# Substitutions in a minibinder for a cyanobacterial glutathione S-transferase

Target, a glutathione S-transferase family protein from Cyanobacteriota: MLKLYHNPISANSRRVWVALLEKDIPFEQVIVKLDGDQFAPEFVEISPFHHIPVLVDGDFILVESLAILDYLEAKYSQTPLLPTDAKALATVRMVEMVTVNELSPILTRLSSEIMGFTKEPEKLEQAKQKAHKVLNFFEGLLGGHPYFISNCLTRADIVAGTMIPWLPSLGVPLDEYPKLKYCSELTQLI

Starting binder, 63 residues: LRELLRAVGIRLPASMVLIDAFQSGAAPRSGIDFSPEERAEVYRRARRLKREYRALDRELARQ

The predicted pose of the binder on its target:
């Protein structure tokens, strides 16, 4: 039985958790509390960088949510979350990498400013501007479709969908991005 | 399907978004070097919101 060491609140954890559910894969949840359990000696043995999520498959231990998604895609191909068409596959991977490389640091900066750990108004404004650039880019890719790849749910929707809804409460409203706003609001209403 | 969509798109307060950054390894890419004392303060503030977090955590764990 697969074990997922995670916390359901974490965006990276939720990406793996949603993929497991969508693929109908049985797994055991091992909850890592948001109060420092990631530093416990028994957890450090499987996650030397103290990060979640961690997937354990027998004696195989895998860190990094996107690597875990690749493992699940290869091992459980019955319900694919990646397309096979070259341009569509590249688009999915591009959305994933833009989310991880551009949105994650933006969210950290915005949250730090709100909490008062940083008071750097020029960097706050830069982070908001970068957020709008990413949102413009994603809005264009979404086009008139319910998912980034037409009518197909893929890892692109799962990965970006875990972070985009966090932006309004951090001072980046979605009003200028009606397609993303609709998708984000739909997930909250359901 | 409803539980799946809830799992994807929840909103979080700034303290919990920052805890996610700590636990996922994303925080260093921001260019902010959080001290151990600052990390502890984030966890303290998140604990004040813990009733909402516990309720959500229990609901998601039932899925």
């Amino acid at each position: 039985m697969l074990k997922l060491y995670h916390n359901p609140i974490s965006a990276n954890s939720r990406r793996v958790w949603v993929a497991l559910l969508e693929k109908d894969i049985p797994f055991e949840q091992v909850i890592v509390k948001l109060d420092g359990d990631q530093f416990a000696p028994e957890f450090v043995e499987i996650s030397p960088f103290h990060h979640i999520p961690v997937l354990v498959d027998g004696d195989f231990i895998l860190v990094e949510s996107l690597a875990i998604l690749d493992y699940l895609e290869a091992k459980y191909s019955q319900t694919p979350l990646l397309p096979t068409d070259a341009k569509a596959l590249a688009t999915v991977r591009m959305v994933e990498m833009v989310t991880v490389n551009e949105l994650s640091p933006i969210l950290t900066r915005l949250s730090s400013e709100i909490m008062g750990f940083t008071k750097e108004p020029e960097k706050l404004e830069q982070a908001k501007q970068k957020a709008h650039k990413v949102l413009n880019f994603f809005e264009g890719l979404l086009g008139g479709h319910p998912y980034f790849i037409s009518n197909c749910l893929t890892r692109a929707d799962i990965v970006a969908g875990t972070m985009i809804p966090w932006l309004p409460s951090l001072g980046v409203p979605l009003d200028e991005y009606p397609k993303l706003k609709y998708c984000s609001e739909l997930t909250q209403l359901i | 399907l409803r539980e799946l969509l809830r799992a994807v798109g929840i909103r979080l307060p700034a303290s919990m978004v920052l805890i996610d950054a700590f636990q996922s390894g994303a925080a260093p890419r921001s260019g902010i070097d959080f001290s151990p004392e600052e990390r502890a303060e984030v966890y303290r503030r998140a604990r004040r919101l813990k009733r909402e977090y516990r309720a959500l955590d229990r609901e998601l764990a039932r899925q």

The site spans the target's helical stretches around Val100 to Met115 and Trp166, the loop holding Phe117, and residues near Ile9, Leu34 and Ile52. All structures here are computed, and each outcome is inferred from a modelled interface rather than measured.

Each mutant is made from the best design so far, the incumbent, and compared with it. The starting binder has no reliable predicted placement on the target.

## 1. S30Q

Q: Ser30, in the binder's second helix, has no dependable contacts. What does a longer glutamine do?

A: Predicted affinity is about the same, and the starting design stays. The binder's placement remains uncertain, so no contact can be assigned to Gln30.

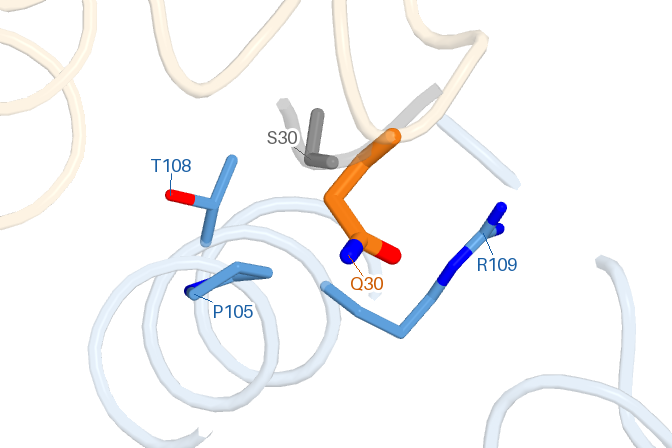
S30Q near target Pro105, Thr108 and Arg109, with the old side chain gray, the new one orange and target residues blue. Only one of the repeated predictions is pictured each time, with dashes for its possible hydrogen bonds; a bond that most other predictions lack is treated as absent in the text.

## 2. L5W

Q: Leu5, in the binder's first helix, also lacks a known partner. What happens with tryptophan?

A: The calculation is essentially indifferent, and the substitution is dropped. A large aromatic ring offers more surface to bury, but the model still finds no convincing arrangement.

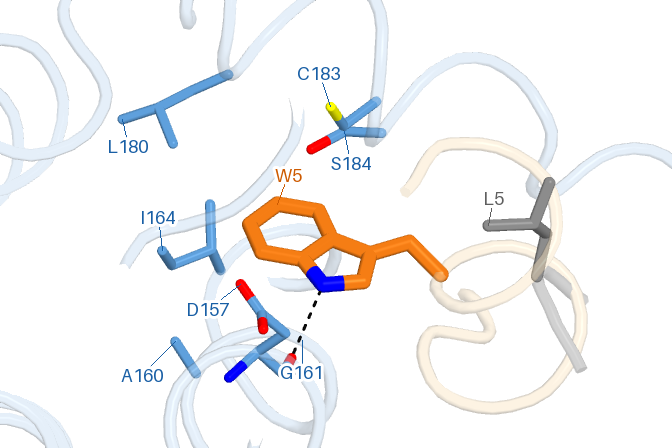
L5W, with the old binder laid onto the new pose, near target Asp157, Ile164 and Leu180.

## 3. R29Y

Q: Binder Arg29, in the second helix, has no established contacts. How does tyrosine compare?

A: Predicted binding hardly changes, so arginine stays. Trading the charge for a ring leaves the complex unresolved.

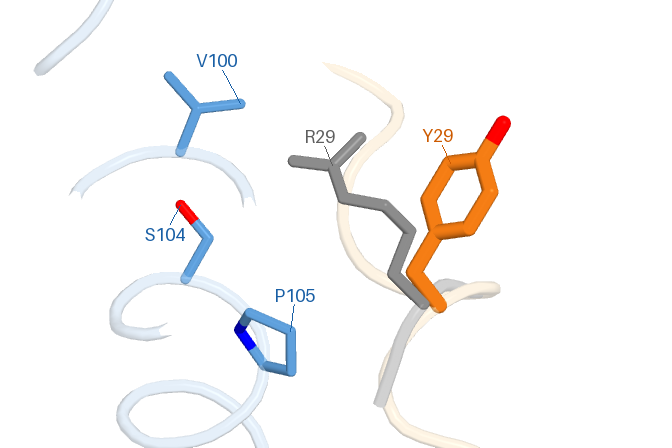
R29Y beside target Val100, Ser104 and Pro105.

## 4. E38D

Q: Glu38, in the binder's third helix, has no assignable partner. What follows from shortening it to aspartate?

A: The substitution is predicted to strengthen binding, and this mutant becomes the incumbent. The binder now has a defined position, with Asp38 against target Phe117. Aspartate often stabilizes the start of a helix and may do so here, though the contact alone does not explain the gain.

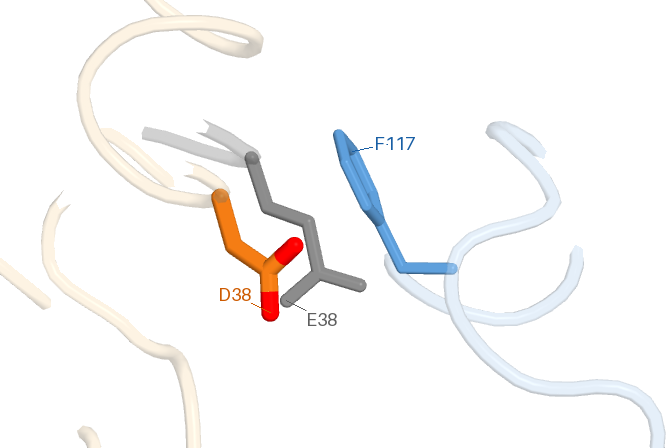
E38D beside target Phe117.

## 5. I10F

Q: Ile10, in the binder's first helix, grazes target Ile114. What does phenylalanine do there?

A: Predicted affinity is lower, and isoleucine stays. Phe10 brushes target Gln188 instead. Binder Met16 loses target Trp166, which binder Asp20 now meets, and binder Arg29 gains a hydrogen bond to the backbone of target Val100. The larger ring may unsettle how the helix sits.

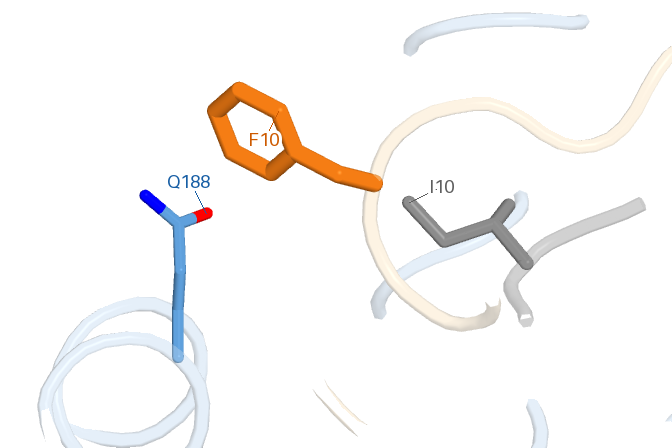
I10F near target Gln188, with the old binder laid onto the new pose.

## 6. Q23S

Q: Gln23, in the binder's first helix, lies against target Ile52, and their backbones share a hydrogen bond. How does serine fare?

A: It is disfavored by the calculation and discarded. The binder's placement becomes uncertain again. Serine has the same backbone groups, so the longer glutamine side chain probably supplies packing that holds the pairing in place.

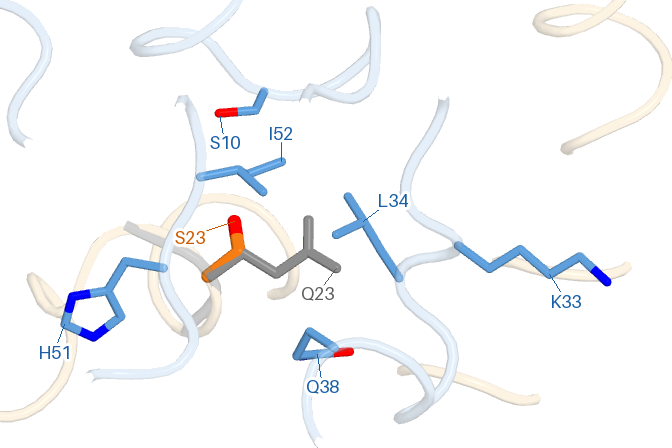
Q23S among target Leu34, His51, Ile52 and their neighbours.

## 7. F34N

Q: Phe34, in a binder loop, rests on target Thr108 and Ser112. What happens with asparagine?

A: Predicted affinity is far lower, and the incumbent stands. The model can no longer place the binder reliably. A small polar amide probably cannot replace the broad nonpolar face that the ring lays against the target helix.

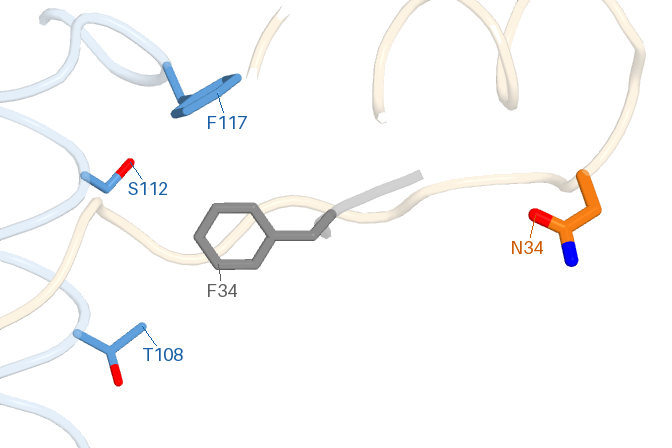
F34N laid onto the earlier design's pose, near target Thr108, Ser112 and Phe117.

## 8. E41D

Q: Glu41, in the binder's third helix, leans on target Phe117. What does aspartate do here?

A: This substitution is predicted to weaken binding greatly and is not kept. No dependable arrangement remains. The charge is unchanged, so the likely causes are shorter reach toward the ring and aspartate's poorer fit within a helix. The same exchange can have opposite effects three residues apart.

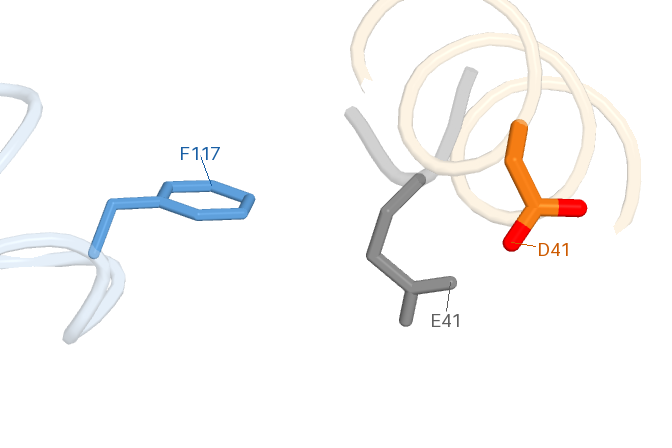
E41D laid onto the earlier design's pose, beside target Phe117.

## 9. P13S

Q: Pro13, in the binder's first helix, makes only glancing contact with target Trp166 and Ser169. How does serine compare?

A: Predicted affinity is much higher, making this mutant the incumbent. Ser13 settles against target Trp166, while binder Ile10 and Gln23 gain packing on target Ile114 and Leu34, respectively. Proline cannot donate a backbone hydrogen bond, so removing it probably lets the helix seat better along its length.

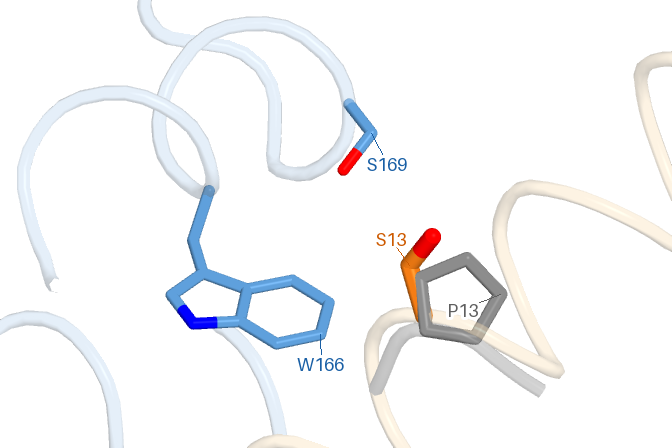
P13S beside target Trp166 and Ser169.

## 10. I32P and F34V

Q: In the binder loop, Ile32 contacts target Arg109 and Thr118, and Phe34 covers target Thr108, Ser112 and Phe117. What happens when they become proline and valine?

A: The pair is strongly disfavored by the calculation, and neither is kept. Pro32 meets target Ser112 and Thr118, Val34 has no lasting partner, and binder Ser30 loses target Thr108. Losing the ring is a plausible cause, as with F34N, but proline may also distort the loop, and this mutant cannot separate the two.

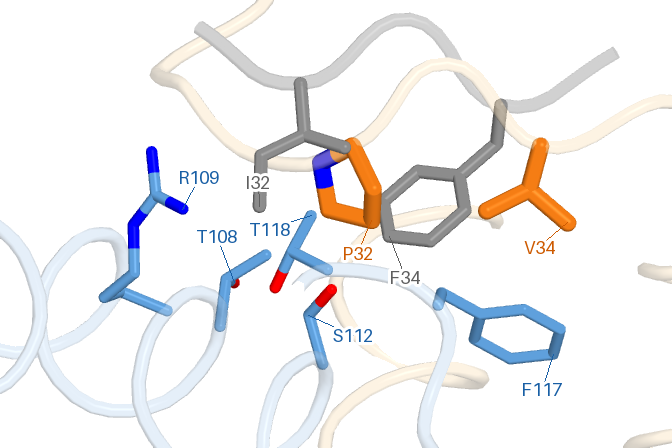
I32P and F34V near target Thr108, Arg109, Ser112, Phe117 and Thr118.

## 11. I32E

Q: Binder Ile32 sits against target Arg109 and Thr118. What does glutamate do in its place?

A: It is predicted to weaken binding, so isoleucine stays. Glu32 forms a salt bridge with target Arg109, and binder Ser30 reaches target Pro105, but binder Phe34 loses target Thr108 and Ser112. The charge pair apparently does not repay the disturbed packing of the loop.

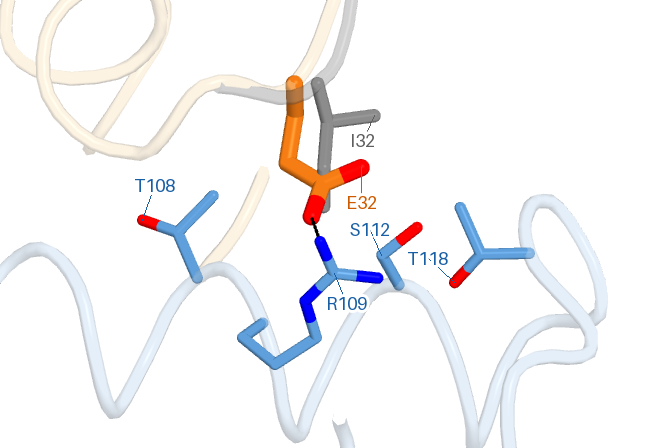
I32E near target Thr108, Arg109, Ser112 and Thr118.

## 12. A27V

Q: Ala27, in the binder's second helix, has no consistent target contact. What changes with valine?

A: Predicted affinity stays about level, and alanine is retained. Val27 just reaches target Thr108. Binder Arg29 and Ser30 gain target Pro105, while binder Ser24 loses target Asn12, so the small shifts may cancel.

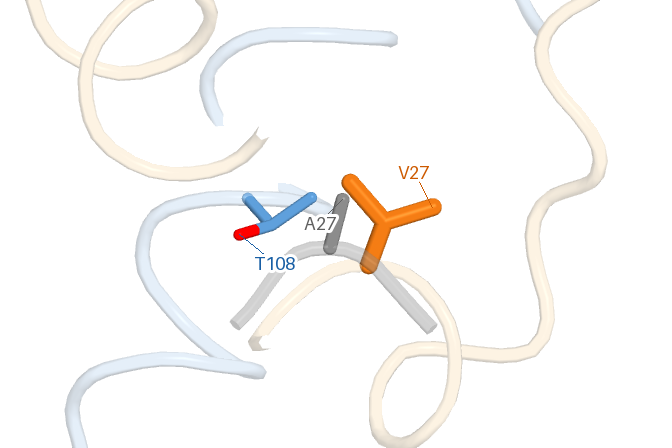
A27V beside target Thr108.

## 13. R11K

Q: Arg11, in the binder's first helix, skims target Ile114 and Met115. How does lysine fare?

A: The calculation has no clear preference, leaving the incumbent in place. Lys11 keeps the same light contacts. Both side chains are long and positive, and this peripheral position seems not to distinguish them.

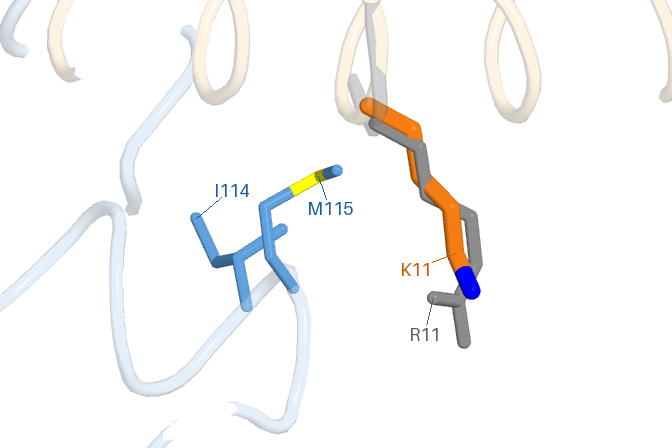
R11K beside target Ile114 and Met115.

## 14. A14R

Q: Ala14, in the binder's first helix, nestles against target Ser111, Ile114 and Met115. What happens with arginine?

A: Predicted binding is far weaker, and alanine stays. The binder shifts, leaving Arg14 in faint contact with target Ser169. Binder Ile10, Ser13 and Ser15 lose target Ile114, Trp166 and Met115, respectively. A space suited to a methyl group probably cannot hold a long, charged side chain.

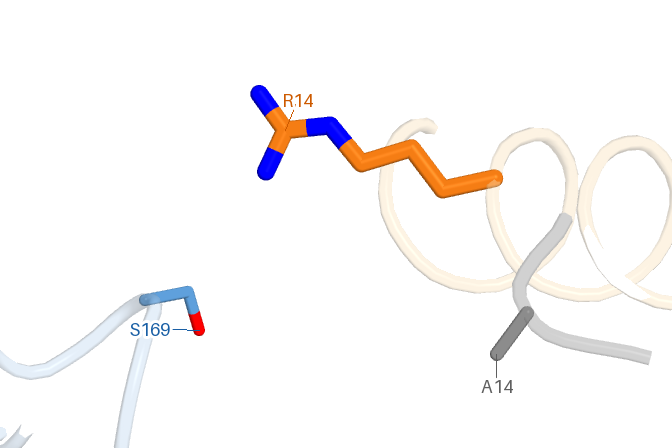
A14R near target Ser169, with the old binder laid onto the new pose.

## 15. S13I and A46Y

Q: Binder Ser13 rests on target Trp166, while Ala46, in the binder's third helix, has no regular partner. What do isoleucine and tyrosine, respectively, do together?

A: The pair is favored by the calculation, and both pass into the new incumbent. Ile13 covers target Trp166, Ser169 and Leu170, and Tyr46 reaches target Ile9. Binder Arg29 gains a hydrogen bond to target Asn101 and packing on Pro105. Binder Met16 loses target Trp166, and binder Ser24 loses its hydrogen bond to target Asn12. Added nonpolar burial is a likely reason for the gain, but neither substitution can be credited alone.

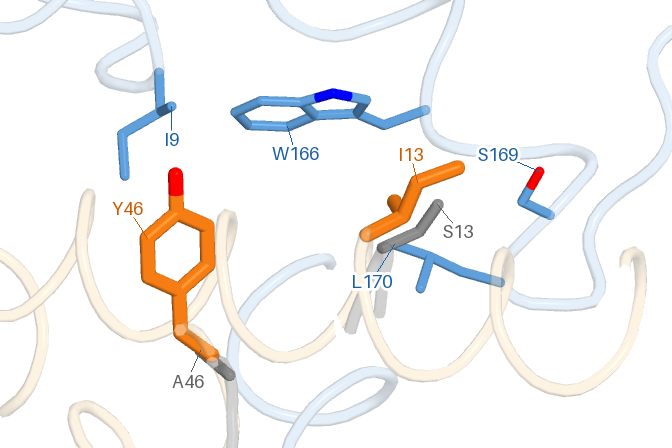
S13I and A46Y with target Ile9, Trp166, Ser169 and Leu170.

## 16. R45A

Q: Arg45, in the binder's third helix, lies against target Met115 and Phe117 and hydrogen-bonds to the Met115 backbone. What does trimming it to alanine do?

A: Predicted affinity is little changed, and the incumbent keeps arginine. Ala45 only grazes target Met115. Binder Asp20 loses its hydrogen bonds to target Asn12, and binder Ile13 loses target Ser169. New contacts may compensate: binder Arg11 bonds to the backbone of target Ile114, and binder Met16 and Ala21 meet target Trp166 and Thr108, respectively.

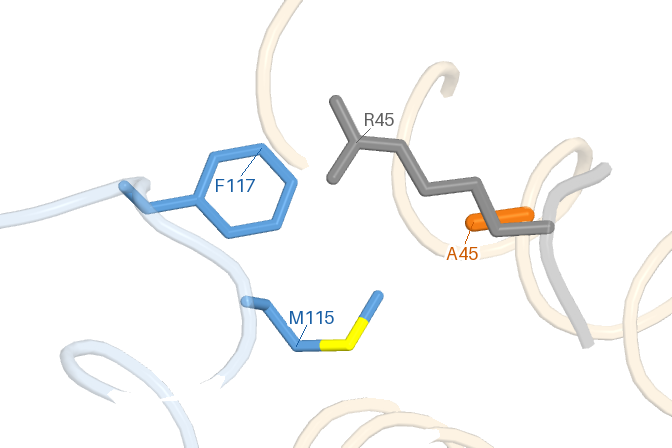
R45A beside target Met115 and Phe117.

## 17. L18G

Q: Leu18, in the binder's first helix, is surrounded by target Thr108, Ser111, Ser112, Met115 and Phe117. What happens with glycine?

A: The substitution is predicted to weaken binding and is set aside. Gly18 keeps only slight contact with target Ser111 and Met115. Binder Ala14, Val17 and Ala21 pick up new contacts, but Ala14 loses target Met115, and binder Asp20 loses hydrogen bonds to target Ser10 and the Asn12 backbone. Glycine probably leaves a hollow and loosens the helix.

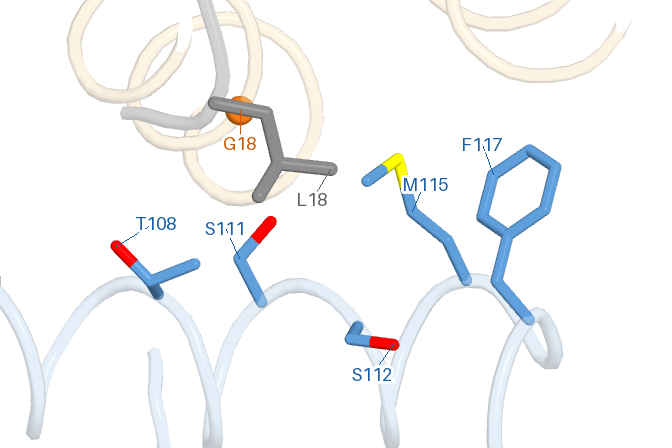
L18G among target Thr108, Ser111, Ser112, Met115 and Phe117.

## What the predictions favor

The best design overall is mutant 15, which differs from the start by E38D, P13I (by way of serine) and A46Y. Its predicted affinity is far higher, and its interface is modelled with confidence.

Final binder: LRELLRAVGIRLIASMVLIDAFQSGAAPRSGIDFSPEDRAEVYRRYRRLKREYRALDRELARQ

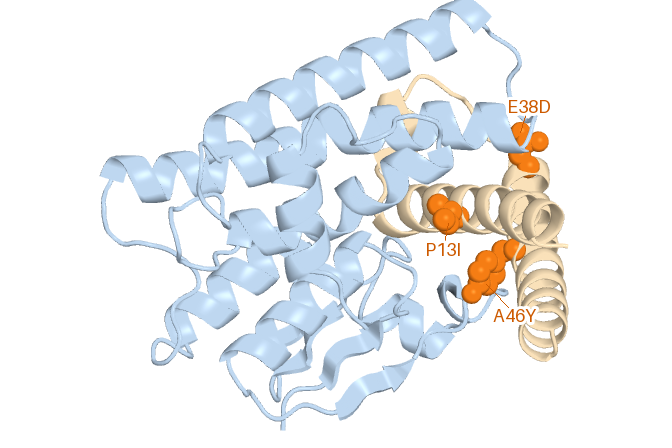
The whole final complex, with the target pale blue, the binder pale orange and side chains that differ from the start as orange spheres.

The predictions favor a closely fitted, largely nonpolar first helix. Binder position 14 needs to stay small against target Ser111, Ile114 and Met115, while position 18 suits a space-filling leucine. At position 13, facing target Trp166, serine is preferred to proline. Isoleucine there is favored together with binder Tyr46, which reaches target Ile9.

Target Phe117 gathers binder Phe34, Asp38, Glu41, Val42 and Arg45. The calculation prefers an aromatic ring at 34, the shorter acid at 38 and the longer one at 41, with nonpolar Ile32 nearby. Arg45 appears replaceable despite its contacts.

On the polar side, binder Gln23 is favored over serine against target Leu34 and Ile52. Binder Asp20 hydrogen-bonds to target Ser10 and Asn12, though it is never substituted directly.

The predictions advise against bulk at binder positions 10 and 14, proline at 13, stripping the side chain from 18, shortening 23, 34 or 41, and trading the packing of Ile32 for a salt bridge.